# Mutating an antibody Fv against a Leptotrichia wadei cupin domain

The target is a cupin domain protein from Leptotrichia wadei. Its site centered on the strand from T30 to I34, with neighboring strands and loops.

Target sequence: MKKIAKHNHENEEIIFTVLKGKMEIFLNETEKHILVPRDILYFDGVNFINGFALEDSEVSVTLIKNKRIKKGCIL

Starting Fv: VH: QVQLQQSGTELMRPGASVKISCKAFGYTSTNVDNNWMKQRPGQGLDWIGYIYVAHGYATNNRKFKGKATLTVDRSSSTAYMELSSLTSEDSAVYYCARGKGNMIHLEYWGQGTLVTVSA VL: DIVLTQSPTYLAVSLGQRATISCRASESDSYGGSSLAHWYQQKPGQPPKLLIYRTSSLASGIPARFSGSGSRTDFTLTINPVETDDVATYYCQQEYPSVLTFGSGTKLEIK

Predicted structure:
């Protein structure tokens, strides 16, 4: 069984989607999501993710960087 | 308020099958496990398995493979557990339980269903 | 499979004193370096009631005299001060790796 080891991506936002198969995903080891194709899980990268493939699976992970842009006058 | 209501006491003969229901009230989402536990008199809790309501994915503790079959009817918000080939070892109280929302710790419990299998 | 062993099996405590219940897991999760445990109270004829989740978080409506701590394979439930309403059996529980396991149980009595 393929596993996703617990990790996070501070300063990024995450789009996690299943392309094929079925994934069991945990956020912070307490929030459970079973994801099937076309499901999209969006979360803040400060959250820890871990998970398991419940069958042969393909996933897509998009990392979106959080950049603070200094405004010309103010925020 | 979230509530889980189980079907009533079952008096059964050896070799028969029984189907226990667990109806959920107050949930707004199907992204939740419905867990089942067995407790024999004076004993601890044995986890039987779960079914994920949204997708109907079910898995059992290996100890209960072939004994318990988990299903769900989303239209009635009711989860089911069927116990087959009953023996006196199956005499127990059976609980269903769910987390708050999609959390995995078991906040909500049914009242329990007593199954008695005559010797 | 993880086995959760609780100690003591039976605990007698005087009213107003501290009760301490231990839960030990036979193995720990190495993927993140942490494990979480949950604690339940059960009185005869009733379903279990959640007390503590994620090792140390107090469940809704549970008095602050209940607290939890621990990490990796060793977890503790503390009741301080013990009151008559606390006579019950206590279970720890873990759900990693994707399998729910309950501890052996600790019966608390007032001496």
């Amino acid at each position: 069984m393929k596993k996703i080891a617990k990790h996070n991506h501070e300063n990024e936002e995450i789009i996690f989607t299943v392309l094929k198969g079925k994934m069991e995903i945990f956020l912070n080891e307490t929030e459970k999501h079973i994801l099937v194709p076309r499901d999209i899980l969006y979360f803040d990268g400060v959250n820890f993710i871990n998970g398991f493939a419940l069958e042969d699976s393909e996933v897509s992970v998009t990392l979106i960087k959080n950049k603070r842009i200094k405004k010309g006058c103010i925020l | 308020q979230v509530q889980l209501q189980q079907s009533g006491t079952e008096l059964m003969r050896p070799g028969a099958s029984v189907k226990i229901s667990c109806k959920a009230f107050g949930y707004t989402s199907t992204n939740v496990d419905n867990n089942w536990m067995k407790q024999r008199p004076g004993q601890g809790l044995d986890w039987i398995g779960y079914i994920y309501v949204a997708h109907g994915y079910a898995t059992n503790n290996r100890k209960f493979k072939g004994k318990a079959t988990l299903t769900v009817d989303r239209s009635s918000s009711t989860a089911y557990m069927e116990l087959s080939s009953l023996t006196s070892e199956d005499s127990a109280v059976y609980y269903c339980a769910r987390g708050k929302g999609n959390m995995i710790h078991l906040e909500y419990w049914g009242q329990g269903t007593l199954v008695t299998v005559s010797a | 499979d993880i086995v959760l062993t609780q100690s003591p099996t039976y605990l007698a405590v005087s009213l107003g004193q501290r009760a301490t219940i231990s839960c030990r897991a036979s193995e720990s999760d190495s993927y993140g370096g942490s494990s979480l445990a949950h604690w339940y109270q059960q009185k005869p004829g009733q379903p279990p009631k959640l007390l503590i989740y994620r090792t140390s978080s107090l469940a809704s409506g549970i008095p602050a005299r209940f607290s939890g701590s621990g990490s990796r394979t060793d977890f503790t439930l503390t009741i301080n001060p013990v009151e008559t309403d606390d006579v019950a059996t206590y279970y720890c529980q873990q759900e990693y790796p994707s399998v729910l396991t309950f501890g052996s149980g600790t019966k608390l009595e007032i001496k």

All structures and binding effects here came from predictions rather than measurements. Numbering is sequential along each chain. Binder residues are marked VH or VL, and unmarked residues belong to the target.

Initially, VH CDR-H3 paired with the backbone of T30 and K32, CDR-H2 covered I34, and the VL loops surrounded E29. Each mutant was compared with the parent sequence, meaning the best design so far.

## 1. VH G56E + VL A37V

This mutant was favored by the calculation and became the parent sequence. Neither VH position 56 (CDR-H2) nor VL position 37 (CDR-L1) touched the target consistently, before or after, so the contacts did not explain the gain.

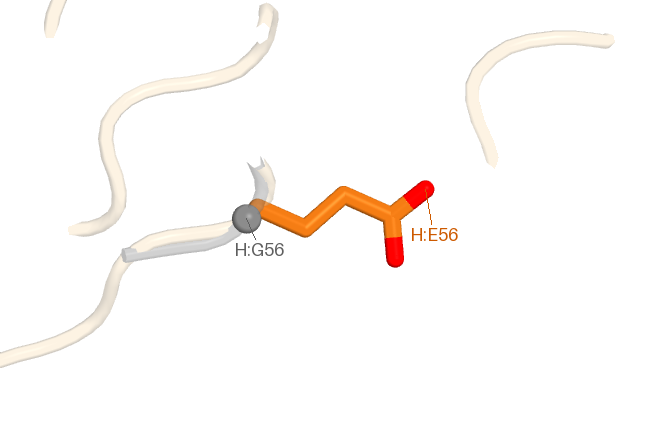
VH G56E, with no target residue near enough to draw; close-ups show old side chains in gray, new ones in orange and target residues in blue. These views use one predicted model apiece and draw its polar contacts as dashes; the text counts only contacts that most of the models share.

## 2. VH Y57E + VL Y31V

Predicted affinity decreased sharply, and no reliable complex emerged. VH Y57 (CDR-H2) had rested against K22, I34 and L54, and VL Y31 (CDR-L1) against K3 and F52. A charged glutamate and a short valine probably covered these surfaces less well than aromatic rings.

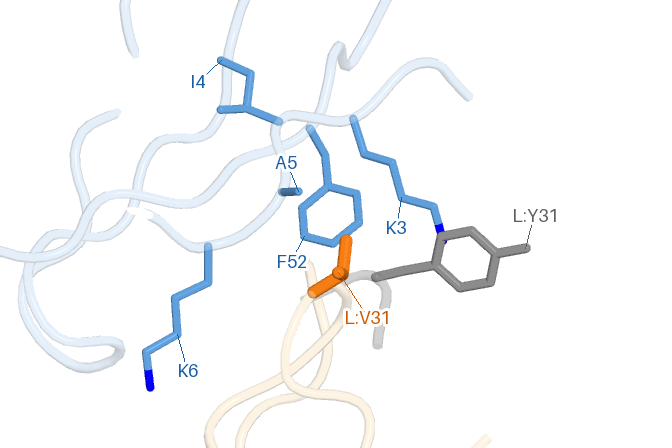
VL Y31V near target K3, A5 and F52.

## 3. VH D33L + VL S34R

The pair ranked lower. In CDR-H1, VH L33 still touched K32 but could not reproduce the aspartate's salt bridge. VL R34 (CDR-L1) lost the serine's backbone hydrogen bond to E29 and found no steady partner. Several CDR-H2 contacts with I34 also disappeared, and new CDR-L1 contacts with A5, N50 and E29 apparently did not compensate.

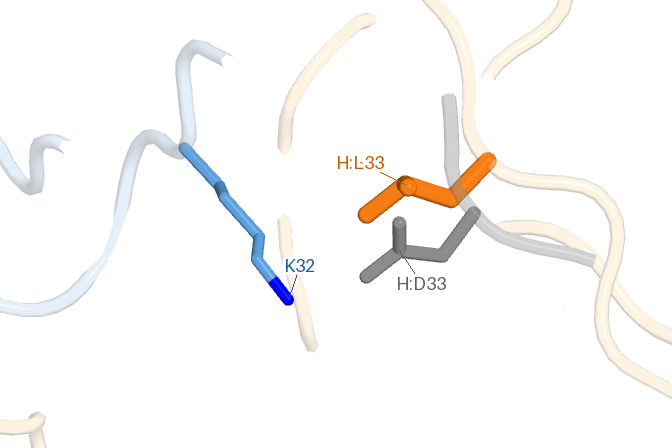
VH D33L beside target K32.

## 4. VH Y50L + VH Y52L

Computed binding went down steeply, leaving no trustworthy pose. Both CDR-H2 tyrosines had packed against I34, with VH Y50 hydrogen-bonding to K32 and VH Y52 to the I34 backbone. Leucine is hydrophobic, but its side chain can make neither bond, which may explain the loss.

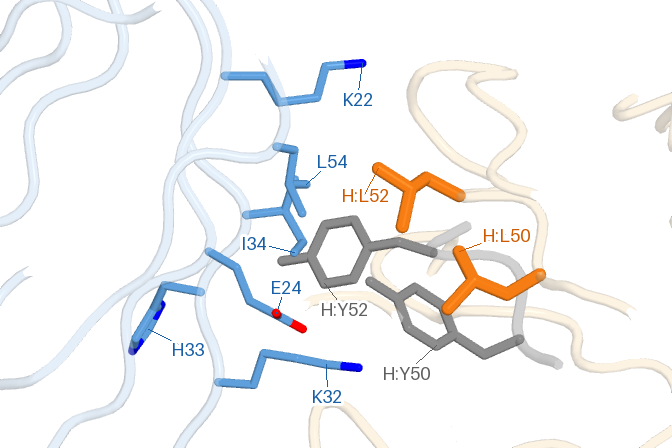
VH Y50L and VH Y52L around target K32, H33 and I34.

## 5. VH D33E + VH Y57L

The calculation strongly disfavored this mutant and could not place it confidently. Glutamate kept the charge of VH D33, but its extra length may have misaligned the K32 salt bridge. Alternatively, leucine may have been a poor substitute for the VH Y57 ring across K22, I34 and L54.

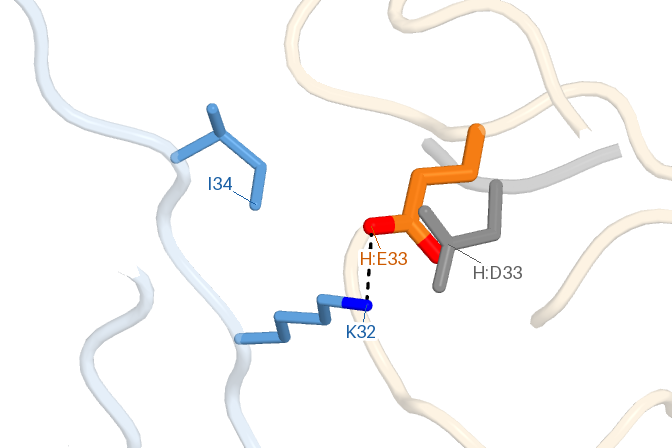
VH D33E with target K32 and I34.

## 6. VH Y57F + VL S98G

These mutations were predicted to be highly deleterious, and the binding mode became uncertain. Phenylalanine kept the VH Y57 ring but removed its hydroxyl, although no hydrogen bond to the target had been seen there. Glycine removed the VL S98 (CDR-L3) hydrogen bond to E24 and may have loosened the loop. Either mutation could have been responsible.

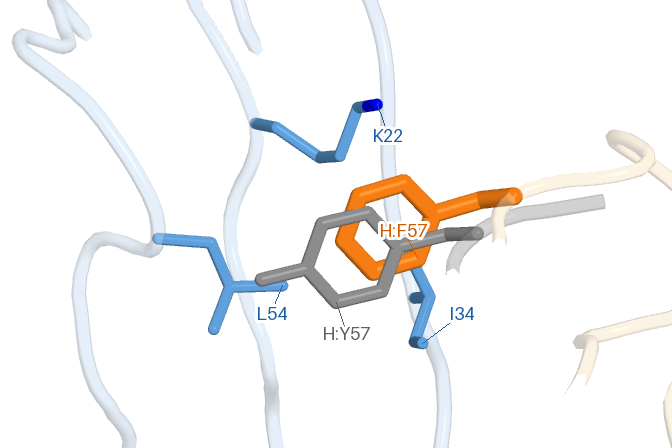
VH Y57F against target K22, I34 and L54.

## 7. VH H105Y + VH E107A + VL L100G

Predicted affinity increased, and all three mutations were carried forward. In CDR-H3, VH H105 had only grazed T30, whereas the larger tyrosine packed against it. VH position 107 and VL position 100 had no steady target contact in either form.

Elsewhere, VL S35 gained a hydrogen bond to E29, VL R54 gained one to T30, and VL Y96 reached F26, while the VL S98 bond to E24 was lost. A closer fit around T30 plausibly helped, though no mutation was tested alone.

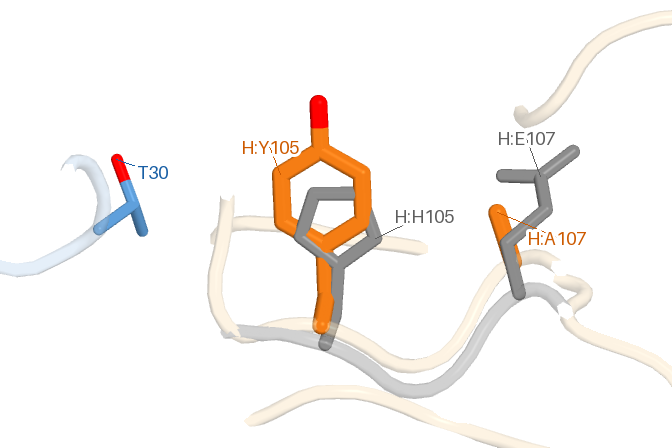
VH H105Y and VH E107A, shown with target T30.

## 8. VH M103F + VL Y96T

This combination was disfavored by the calculation. VH F103 (CDR-H3) kept the methionine's contact with E31 and added T30. In CDR-L3, however, the small VL T96 no longer reached F26 and F52. Losing that aromatic packing may have outweighed the added contact.

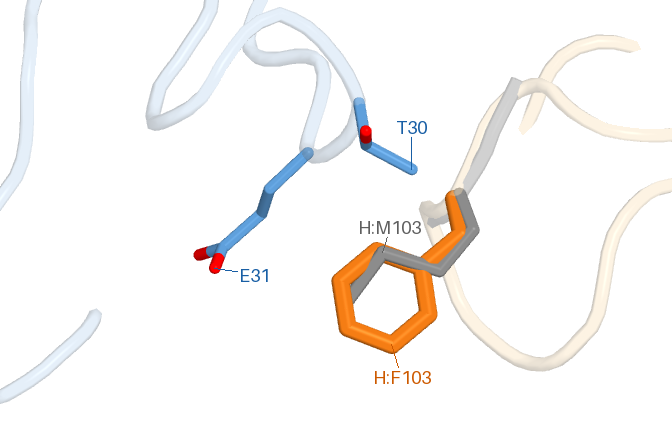
VH M103F next to target T30 and E31.

## 9. VH Y50L + VH I104F + VL S34L

The mutant ranked far lower, with no dependable pose. Leucine again removed the VH Y50 hydrogen bond to K32. VH I104 (CDR-H3) had sat among F26, T30 and K32 while pairing with the T30 backbone, and phenylalanine may have crowded that space. VL S34 had only brushed E29, so it had little direct contact to lose.

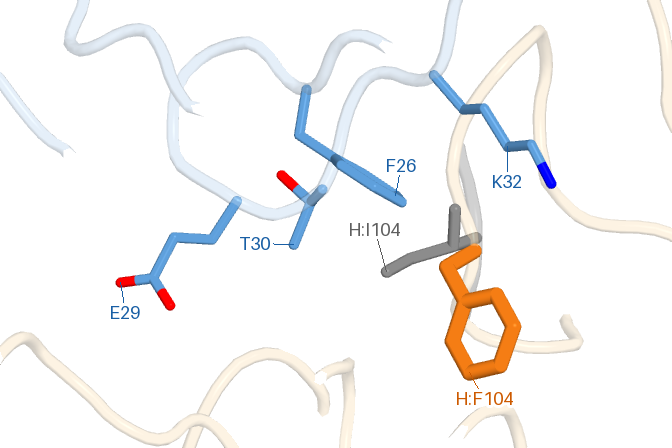
VH I104F laid onto the earlier design's pose, among target F26, E29, T30 and K32.

## 10. VH Y50V + VL R54L

A large decrease in affinity was predicted, and the model found no convincing complex. VL R54 (CDR-L2) had packed against T30 and hydrogen-bonded to it and to the N28 backbone. Leucine offered no side-chain donors, and valine lacked the reach and hydroxyl of VH Y50, so two polar anchors were probably lost together.

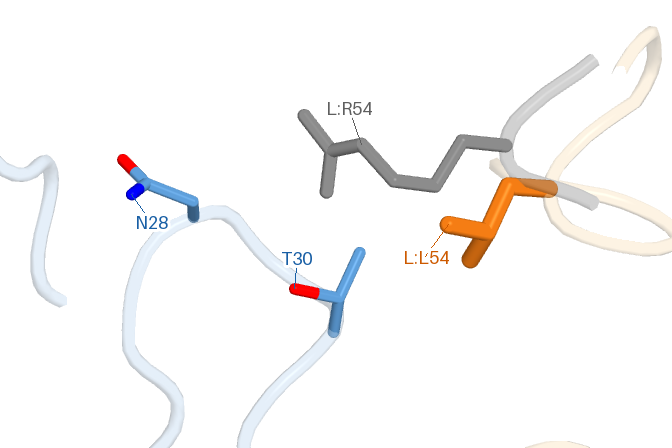
VL R54L beside target N28 and T30.

## 11. VH Y50F + VL Y31M

Computed binding went down heavily, without a credible pose. VL Y31 had made only marginal contact with K3 in this parent sequence, and phenylalanine removed just the hydroxyl of VH Y50. That suggested the hydrogen bond to K32 mattered beyond ring packing, although the VL mutation could also have contributed.

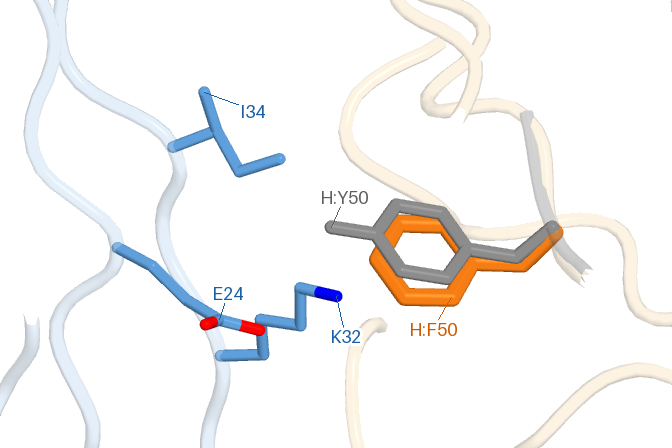
VH Y50F overlaid on the earlier design's pose, with target E24, K32 and I34.

## 12. VH Y50I + VH M103R

The calculation disfavored this pair by a wide margin, and its placement was unresolved. Arginine might in principle have paired with E31, which VH M103 had touched. Any such benefit failed to rescue a mutant whose VH I50 side chain could not hydrogen-bond to K32.

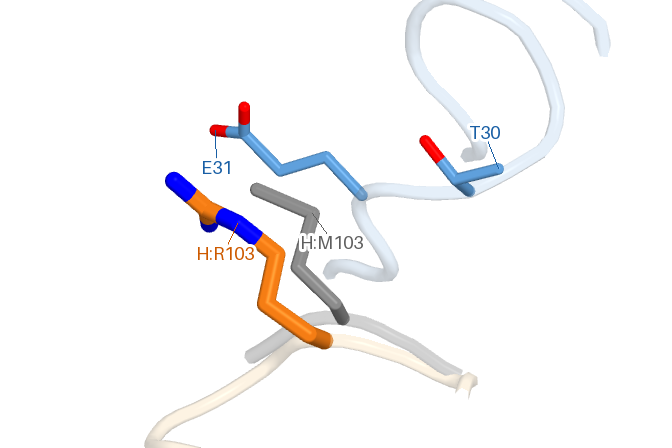
VH M103R near target T30 and E31.

## 13. VH Y50K + VH M103S

These mutations were predicted to be severely deleterious, and no well-defined complex formed in the model. Lysine put a positive charge where VH Y50 had met K32, probably causing repulsion. Serine offered much less surface than VH M103 for packing against E31.

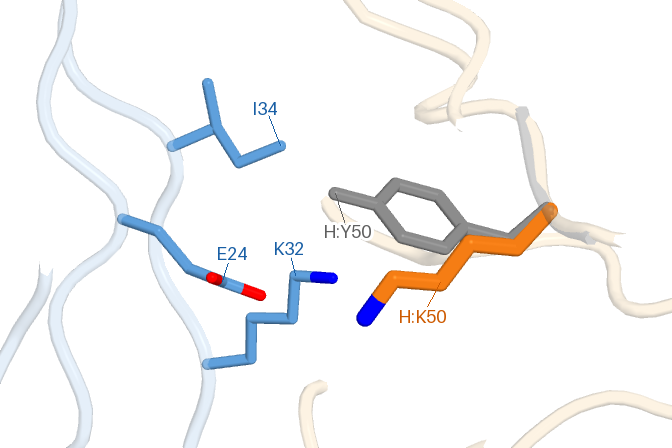
VH Y50K superimposed on the earlier design's pose, near target E24, K32 and I34.

## 14. VH D33S + VH Y50D + VL S98Y

This mutant ranked lower, though it kept a modelled pose. The salt bridge to K32 moved to VH D50, while VH S33 supplied a hydrogen bond. However, position 50 no longer packed against K32 and I34, and VH Y52 lost its bond to the I34 backbone, despite now touching K32. VL Y98 made no steady contact where serine had skimmed E24.

Keeping polar partners for K32 may explain why this mutant fared better than the others that replaced VH Y50.

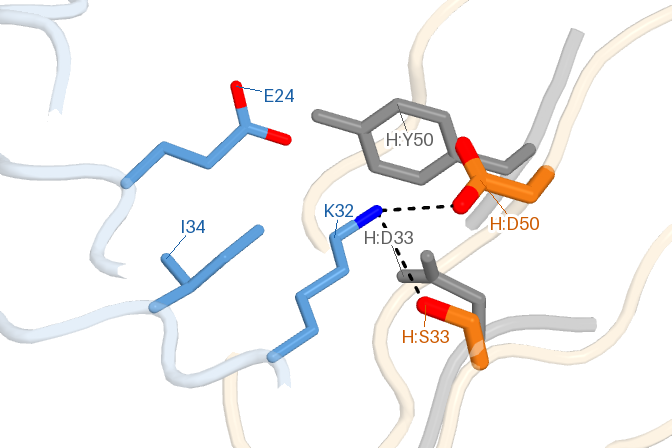
VH Y50D and VH D33S with target E24, K32 and I34.

## 15. VH I104V + VL E95Q

The pair was predicted to be beneficial and became the parent sequence. The smaller VH V104 kept the packing against F26, T30 and K32 and the backbone bond to T30. VL position 95 (CDR-L3) had no steady target contact either way, and VL Y96 lost its packing against F26 and F52.

These contacts did not account for the gain. Valine may have fitted more easily, or removing a negative charge may have suited a site containing E24, E29 and E31.

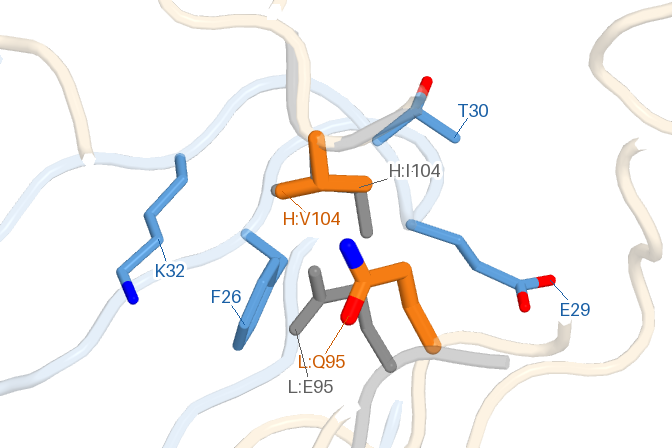
VH I104V and VL E95Q, shown with target F26, E29, T30 and K32.

## 16. VL G32K + VL L36Y

The effect was predicted to be neutral, so the parent sequence was kept. In CDR-L1, VL Y36 retained the leucine's contact with E29 and added T30. VL K32, replacing a glycine that just reached N50, sat near the similarly charged K3. Added packing and repulsion may have cancelled.

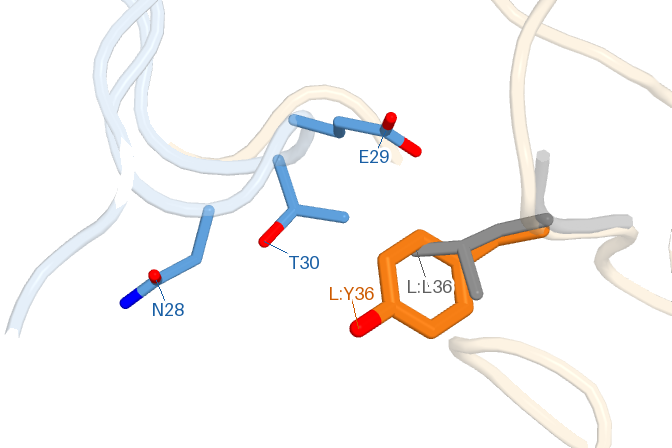
VL L36Y alongside target N28, E29 and T30.

## The final design and what the target wants

Mutant 15 was the best design, combining VH G56E + H105Y + I104V + E107A with VL A37V + E95Q + L100G. It ranked far higher than the starting Fv, although its predicted interface was only moderately confident.

Final Fv: VH: QVQLQQSGTELMRPGASVKISCKAFGYTSTNVDNNWMKQRPGQGLDWIGYIYVAHEYATNNRKFKGKATLTVDRSSSTAYMELSSLTSEDSAVYYCARGKGNMVYLAYWGQGTLVTVSA VL: DIVLTQSPTYLAVSLGQRATISCRASESDSYGGSSLVHWYQQKPGQPPKLLIYRTSSLASGIPARFSGSGSRTDFTLTINPVETDDVATYYCQQQYPSVGTFGSGTKLEIK

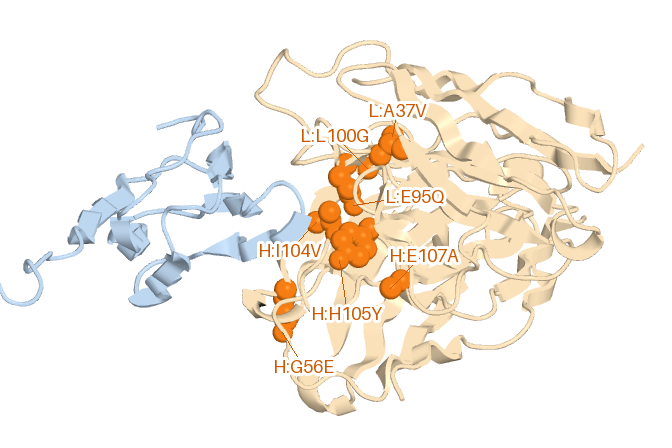
The final complex, with the target in pale blue, the binder in pale orange and side chains that differ from the start as orange spheres.

Since mutations always came in groups, single-position preferences remain inferences. The predictions favored surrounding K32 with an acid at VH 33 and tyrosine at VH 50, and covering the I34 region with VH Y52, H55 and Y57.

They also favored keeping CDR-H3 paired with the target strand through VH N102 and V104, with a compact hydrophobic side chain at VH 104 and tyrosine at VH 105 against T30. On the VL side, the preferred design had R54 bonding to N28 and T30, S34 and L36 meeting E29, Y31 against F52, and P97 against F26 and F52.

The predictions argued against combinations that replaced VH D33, Y50 or Y57, even conservatively, removed the hydrogen-bond donors of VL R54, or placed a bulky ring at VH 104.